Reshaping a nanobody against a bacterial HPt domain

The nanobody covered a mostly helical surface of a bacterial HPt domain-containing protein, where hydrophobic side chains lay among charged and polar ones. All structures and outcomes described here were computed, and none was confirmed by experiment.

Target sequence: MITDNDMPQGKKIIIRVDSDLEDLIPGFLENRRRDITAIFEALERSDYDYIAGTGHTMKGVGGGYGFDAITDIGGSIEAAAQQKDPVKIKHCLDELSNYLQCIEIVFEPG

Starting nanobody, numbered sequentially along its chain: EVQLVESGGGLVQAGGSLRLSCVASGITLKNKIMAWYRQPPGNERDWVATIVDEYASYADSVKGRFTVSRDNAKNTLYLQMNSLEPEDTATYYCWDLGNDIWGQGTLVTVSS

Modelled complex:
Amino acid sequence: MITDNDMPQGKKIIIRVDSDLEDLIPGFLENRRRDITAIFEALERSDYDYIAGTGHTMKGVGGGYGFDAITDIGGSIEAAAQQKDPVKIKHCLDELSNYLQCIEIVFEPG
Amino acid sequence: EVQLVESGGGLVQAGGSLRLSCVASGITLKNKIMAWYRQPPGNERDWVATIVDEYASYADSVKGRFTVSRDNAKNTLYLQMNSLEPEDTATYYCWDLGNDIWGQGTLVTVSS
Repeated sequence: MITDNDMPQGKKIIIRVDSDLEDLIPGFLENRRRDITAIFEALERSDYDYIAGTGHTMKGVGGGYGFDAITDIGGSIEAAAQQKDPVKIKHCLDELSNYLQCIEIVFEPG
Repeated sequence: EVQLVESGGGLVQAGGSLRLSCVASGITLKNKIMAWYRQPPGNERDWVATIVDEYASYADSVKGRFTVSRDNAKNTLYLQMNSLEPEDTATYYCWDLGNDIWGQGTLVTVSS
């Protein structure tokens, strides 16, 4: 089975978000992209404590904005960092990048 | 199929500059996680830089001297290398994380 997403080419993952959060969503998503580059830098230093902490934070904030996949990926990053598994960490980063590419945000009243 | 082809390597004196290119085919580089690695003679491949969209990070040994960038219109990844040192001597590879595809590499030799 193809693992890059569960959807055929060109499909988007619809995320329905409370419109009261609209101003926060762009910054939240940009922080996930910064997390990717920061984790690569941390891997150079073998700073698995930093990577685990980043995964933990990502896990905690994902659900608050309705991004359950980000919560799941954050947990996987945290677990892989606790095991000091750079291959799994990089796989998780690819999953995150693909997810961010595929989402479409729909804002709805409260 | 996906191919990555590096170019721009060569001989340069310490303190000099080079710009490496990595041309992609079979994949659009926009929005992909792309990286540069290097392999010094007789050593393992070392991470140099990663780019996601406009965000980049660098190994400590190259911060402030190297800049990674992307030209989406040419489907090309760049590595601008300034203030080169003999320790930068290596074969430089671009890497597409998503497809786990490496280029064939381009040799950079920095003479003292």

At the start, binder Ile33, Trp47, Thr50, Trp95 and Leu97 surrounded target Phe40, while CDR2 lay along target Arg33, Arg34, Ile36 and Thr37. Each round altered the parent sequence, meaning the best design so far, and was judged against it.

Round 1 made the substitution Leu97Tyr in CDR3, where the leucine rested against target Phe40 and Asp94. The variant ranked far lower and was dropped. It had no reliable predicted placement, so poor accommodation of the larger ring is only a possible explanation.

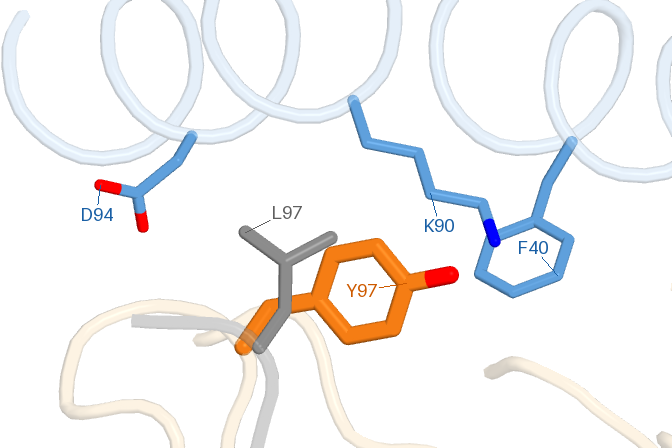
Leu97Tyr is shown with the old side chain in gray, the new one in orange, and target Phe40, Lys90 and Asp94 in blue. These views use one predicted model apiece and draw its polar contacts as dashes; the text goes by what most predictions agree on, which may be fewer bonds.

Round 2 tried Val52Pro in CDR2, replacing a valine that touched target Arg33, Ile36 and Thr37. By the model, binding became far less likely, and valine stayed. The complex was uncertain, but proline restricts the backbone and lacks an amide hydrogen, which may have distorted the loop.

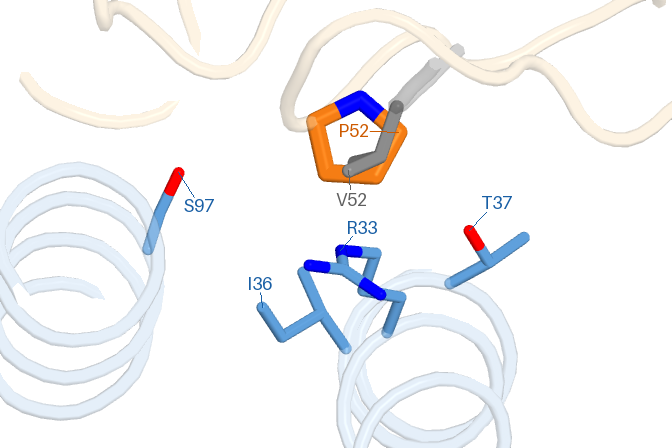
Val52Pro appears beside target Arg33, Ile36, Thr37 and Ser97.

Round 3 combined Ala56Ser+Leu97Ile. The CDR2 alanine only grazed target Thr37, while the leucine met target Phe40 and Asp94. The pair ranked far lower and was discarded. No dependable contacts emerged to show which of these chemically modest changes was responsible.

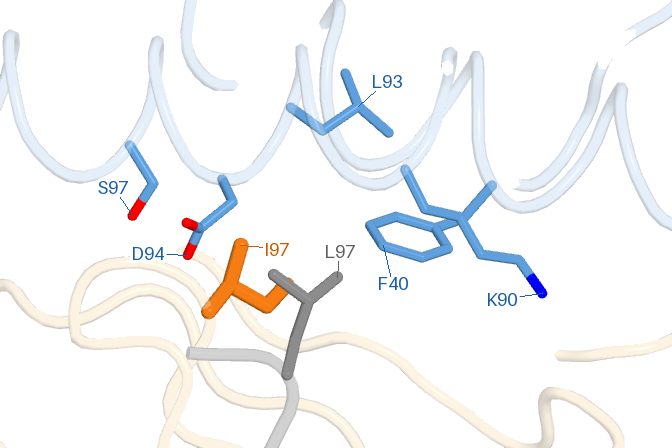
Leu97Ile is drawn with target Phe40, Lys90, Leu93, Asp94 and Ser97.

Round 4 introduced Ile33Tyr+Ala59Lys. The CDR1 isoleucine sat against target Ile36, Phe40, Leu93 and Ser97, and the CDR2 alanine brushed target Glu44. The model judged this variant far less likely to bind, and it was set aside. Its position was unresolved. Tyrosine may have crowded the hydrophobic patch, though the lysine could also have contributed.

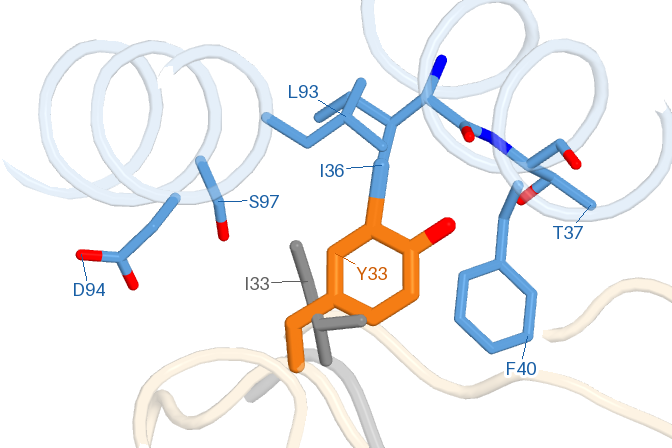
Ile33Tyr is shown among target residues including Ile36, Phe40, Leu93 and Ser97.

In round 5, Asp53Tyr+Leu97Trp replaced both a CDR2 aspartate salt-bridged to target Arg33 and the leucine on target Phe40 and Asp94. The design ranked lower and was not kept. It could not be placed reliably, and either the lost charge pair or the added bulk might have been the cause.

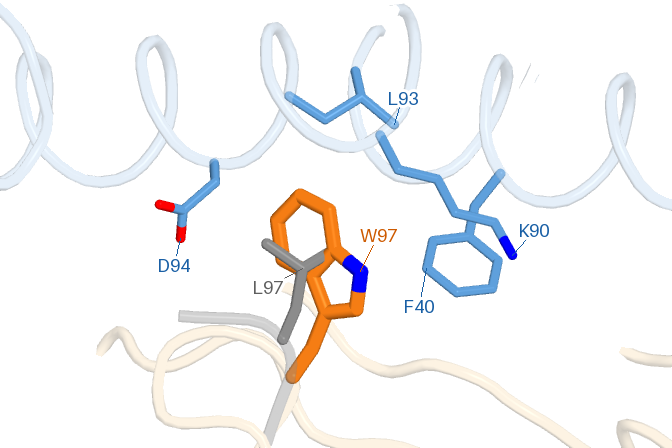
Leu97Trp appears with target Phe40, Lys90, Leu93 and Asp94.

Round 6 tested Asn31Ser+Asp53Thr, changing a CDR1 asparagine that lay against target Gln101 and the aspartate paired with target Arg33. This ranked far lower, leaving the starting design as the parent sequence. The new contacts were uncertain. Both variants lacking the aspartate had fallen, which suggested a useful salt bridge, although each carried a second substitution.

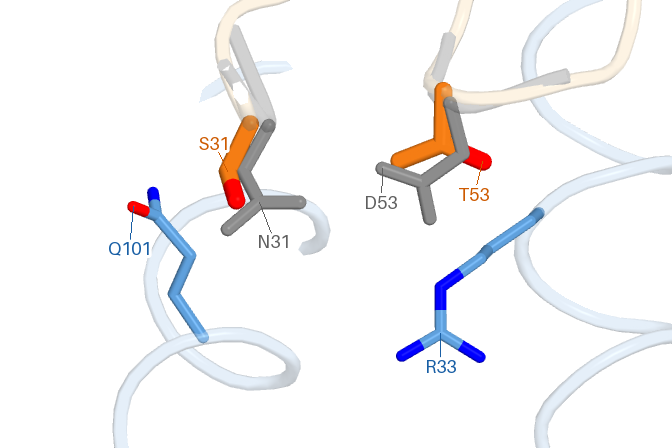
Asn31Ser+Asp53Thr is overlaid on the earlier design's pose, near target Arg33 and Gln101.

Round 7 brought Thr28Asn+Tyr55Phe. The CDR1 threonine had no consistent target contact, whereas the CDR2 tyrosine lay on target Arg33 and Arg34. The variant ranked higher and became the parent sequence. Phe55 kept both arginine contacts and added target Glu30, while Asn28 found no steady partner. Binder Tyr37 lost a hydrogen bond to target Lys90, and binder Val52 lost its packing with target Thr37. A ring without a hydroxyl may have suited the aliphatic stems of the charged side chains, but neither substitution was tested alone.

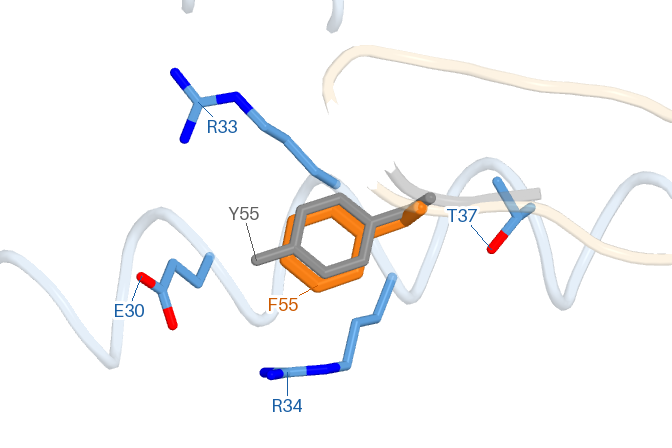
Tyr55Phe is drawn beside target Glu30, Arg33, Arg34 and Thr37.

Round 8 made Val52Leu, at a valine that now leaned on target Ile36. By the model, the result was more likely to bind, and it was carried forward. Leucine reached target Arg33, Ile36 and Ser97, probably filling the space more completely. Elsewhere, binder Ser57 gained contact with target Glu41, and a backbone hydrogen bond between binder Asn31 and target Ser97 disappeared.

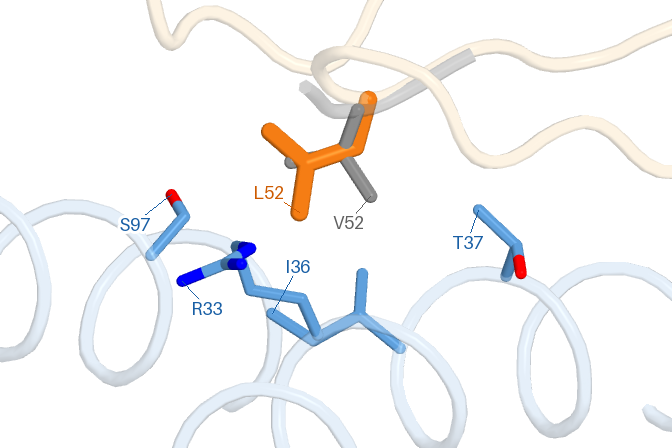
Val52Leu is shown with target Arg33, Ile36, Thr37 and Ser97.

Round 9 tried Asn31Gly, at the asparagine resting on target Gln101. It ranked higher and was adopted. Glycine only skimmed target Ser97 and Gln101, so the contacts did not explain the gain. Its backbone freedom may have eased the shape of CDR1.

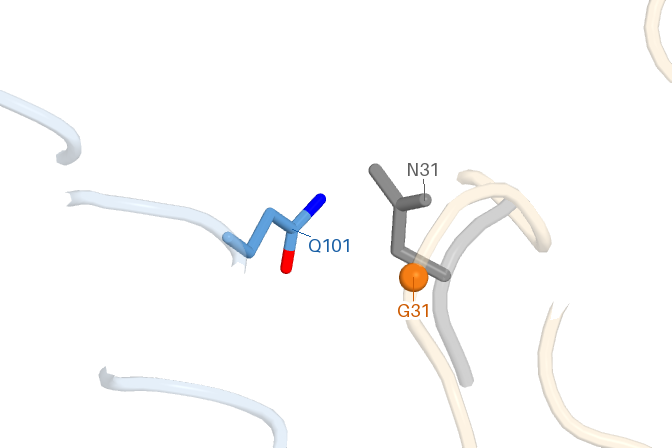
Asn31Gly appears next to target Gln101.

In round 10, Ser57Leu replaced a CDR2 serine that hydrogen-bonded to the backbone of target Thr37 and touched both that residue and target Glu41. Binding was far less likely by the model, so serine remained. No trustworthy arrangement emerged, but a leucine side chain cannot make that bond and may have been too large so near the helix.

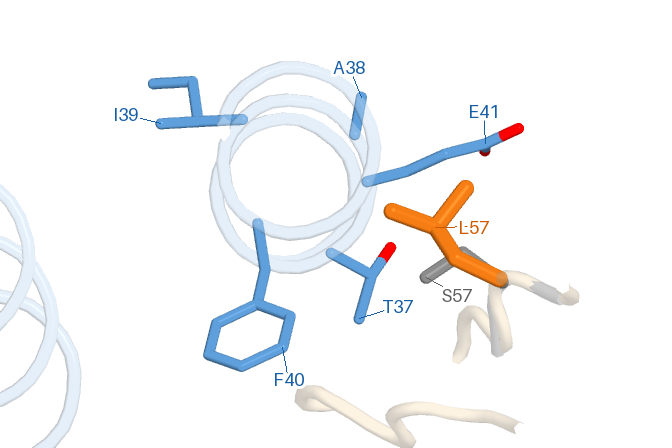
Ser57Leu is overlaid on the earlier design's pose, alongside target Thr37 through Glu41.

Round 11 tested Leu52Thr, at the leucine spanning target Arg33, Ile36 and Ser97. The variant ranked far lower and was dropped. Its contacts were unresolved, but threonine is shorter and more polar. Together with the valine and proline results, this suggested a preference for a hydrophobic side chain with enough reach.

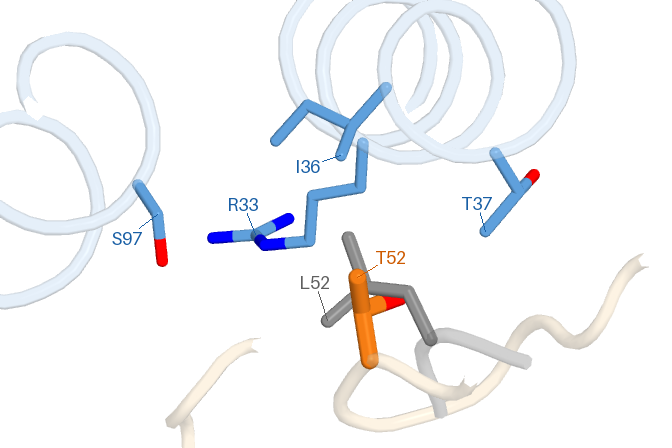
Leu52Thr is drawn with target Arg33, Ile36, Thr37 and Ser97.

Round 12 paired Ala56Pro+Asn99Thr. The alanine lightly touched target Thr37, and the CDR3 asparagine had no regular partner on the target. This design ranked higher, and both substitutions entered the parent sequence. The contacts were unchanged and offered no explanation. Proline might have steadied CDR2 at this position, but its effect could not be separated from the threonine's.

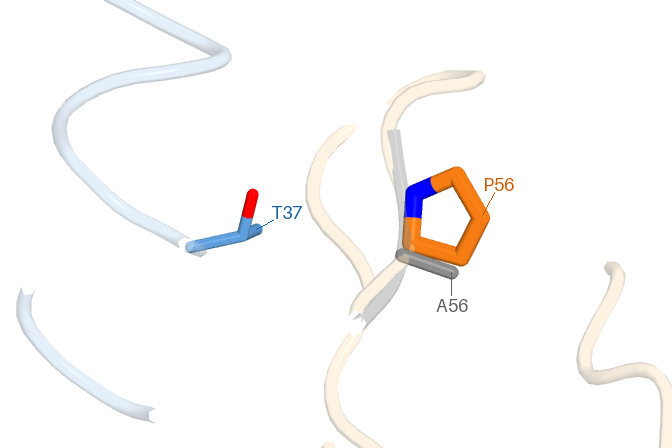
Ala56Pro is shown near target Thr37.

Round 13 made Tyr58Phe in CDR2, where the tyrosine just brushed target Glu41. The ranking was about level, and tyrosine was retained. Phenylalanine made the same glancing contact, suggesting that the hydroxyl contributed little.

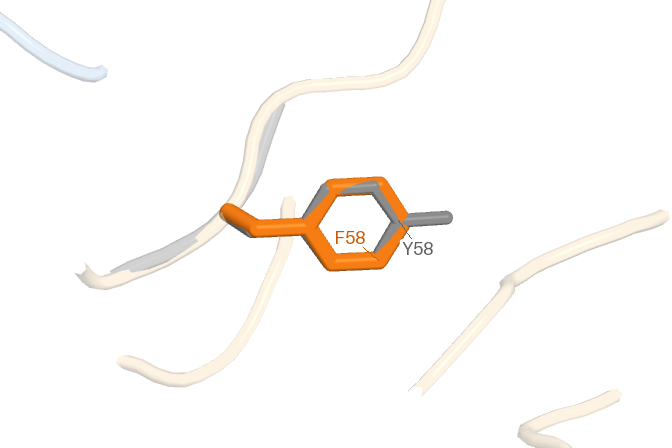
Tyr58Phe is shown with no target residue close enough to draw.

Round 14 tried Ser57Arg, again at the serine bonded to the backbone of target Thr37 and touching target Glu41. The model found it far less likely to bind, and it was discarded. Its placement was uncertain. Although arginine could in principle pair with the glutamate, it probably shared leucine's difficulty in fitting where a small hydroxyl had sat.

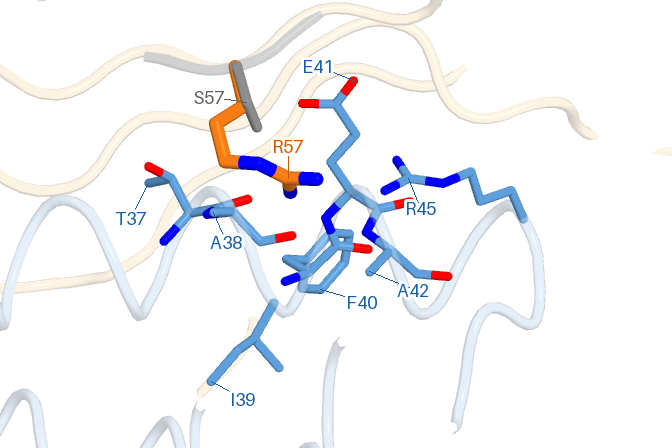
Ser57Arg is overlaid on the earlier design's pose, with target Thr37 through Ala42 and Arg45.

In round 15, Lys30Ser changed a CDR1 residue whose backbone hydrogen-bonded to target Gln101. Predicted binding was about as likely as before, and lysine stayed. Serine kept the bond, as might be expected of a contact made through the main chain.

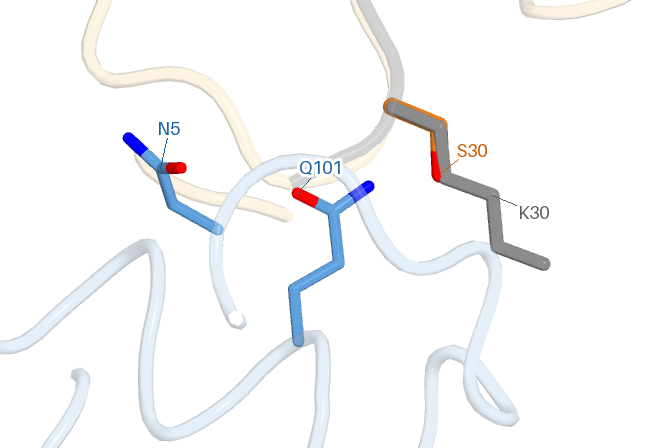
Lys30Ser appears with target Asn5 and Gln101.

Round 16 combined Thr50Gly+Tyr58Val in CDR2. The threonine pressed against target Phe40, and the tyrosine grazed target Glu41. The pair ranked lower and was not adopted. Gly50 scarcely reached Phe40, and Val58 remained marginal. Binder Ala35 now met Phe40, while binder Ser57 switched its hydrogen bond from the target Thr37 backbone to target Glu41. Binder Glu54 no longer sat near the like charge of target Glu30. Thinner packing and the displaced bond may have outweighed that relief, though either substitution could have been responsible.

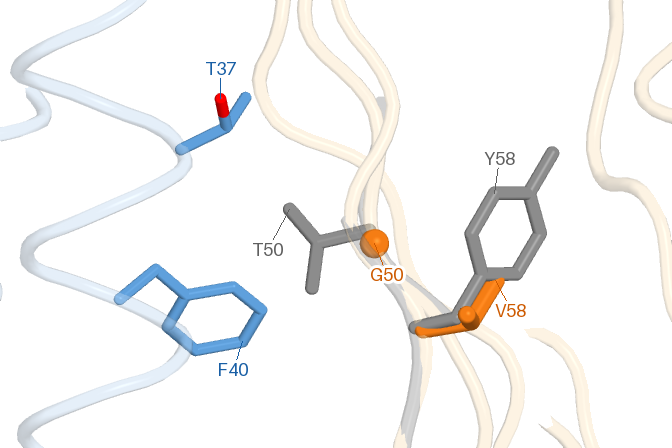
Thr50Gly+Tyr58Val is drawn with target Thr37 and Phe40.

The best design was the parent sequence established in round 12, carrying Thr28Asn+Asn31Gly+Val52Leu+Tyr55Phe+Ala56Pro+Asn99Thr. It ranked far higher than the start, and its interface was predicted with confidence.

Final sequence: EVQLVESGGGLVQAGGSLRLSCVASGINLKGKIMAWYRQPPGNERDWVATILDEFPSYADSVKGRFTVSRDNAKNTLYLQMNSLEPEDTATYYCWDLGTDIWGQGTLVTVSS

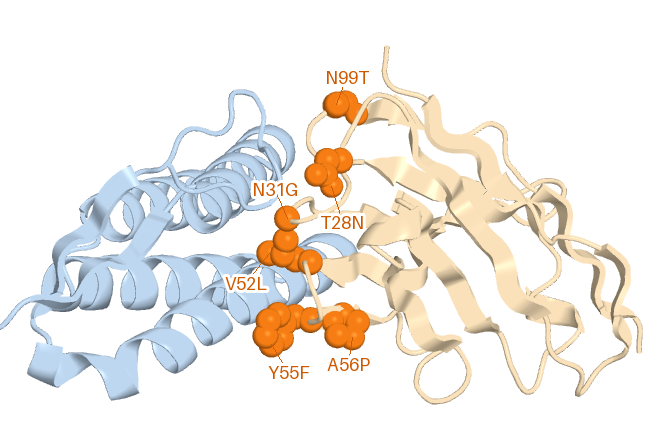
The whole final complex shows the target in pale blue and the binder in pale orange, with side chains that differ from the start as orange spheres.

Against this target, the predictions favored well-fitted hydrophobic cover: binder Trp47, Thr50, Trp95 and Leu97 around target Phe40, and binder Ile33 and Leu52 over target Ile36 and Ser97. Leucine at binder position 52 and glycine at 31 had the clearest support, each having been tested alone, while Phe55 and Pro56 were favored only as members of pairs. Polar contacts completed the interface, with the small binder Ser57 bonded to the target Thr37 backbone, and binder Asp53 and Lys63 salt-bridged to target Arg33 and Glu41, respectively. The predictions argued against large side chains at binder position 57, proline or threonine at 52, and tyrosine at 97. Less certainly, because the evidence came from paired substitutions, they also discouraged other replacements of Leu97, an aromatic ring at 33, loss of the acid at 53 and glycine at 50.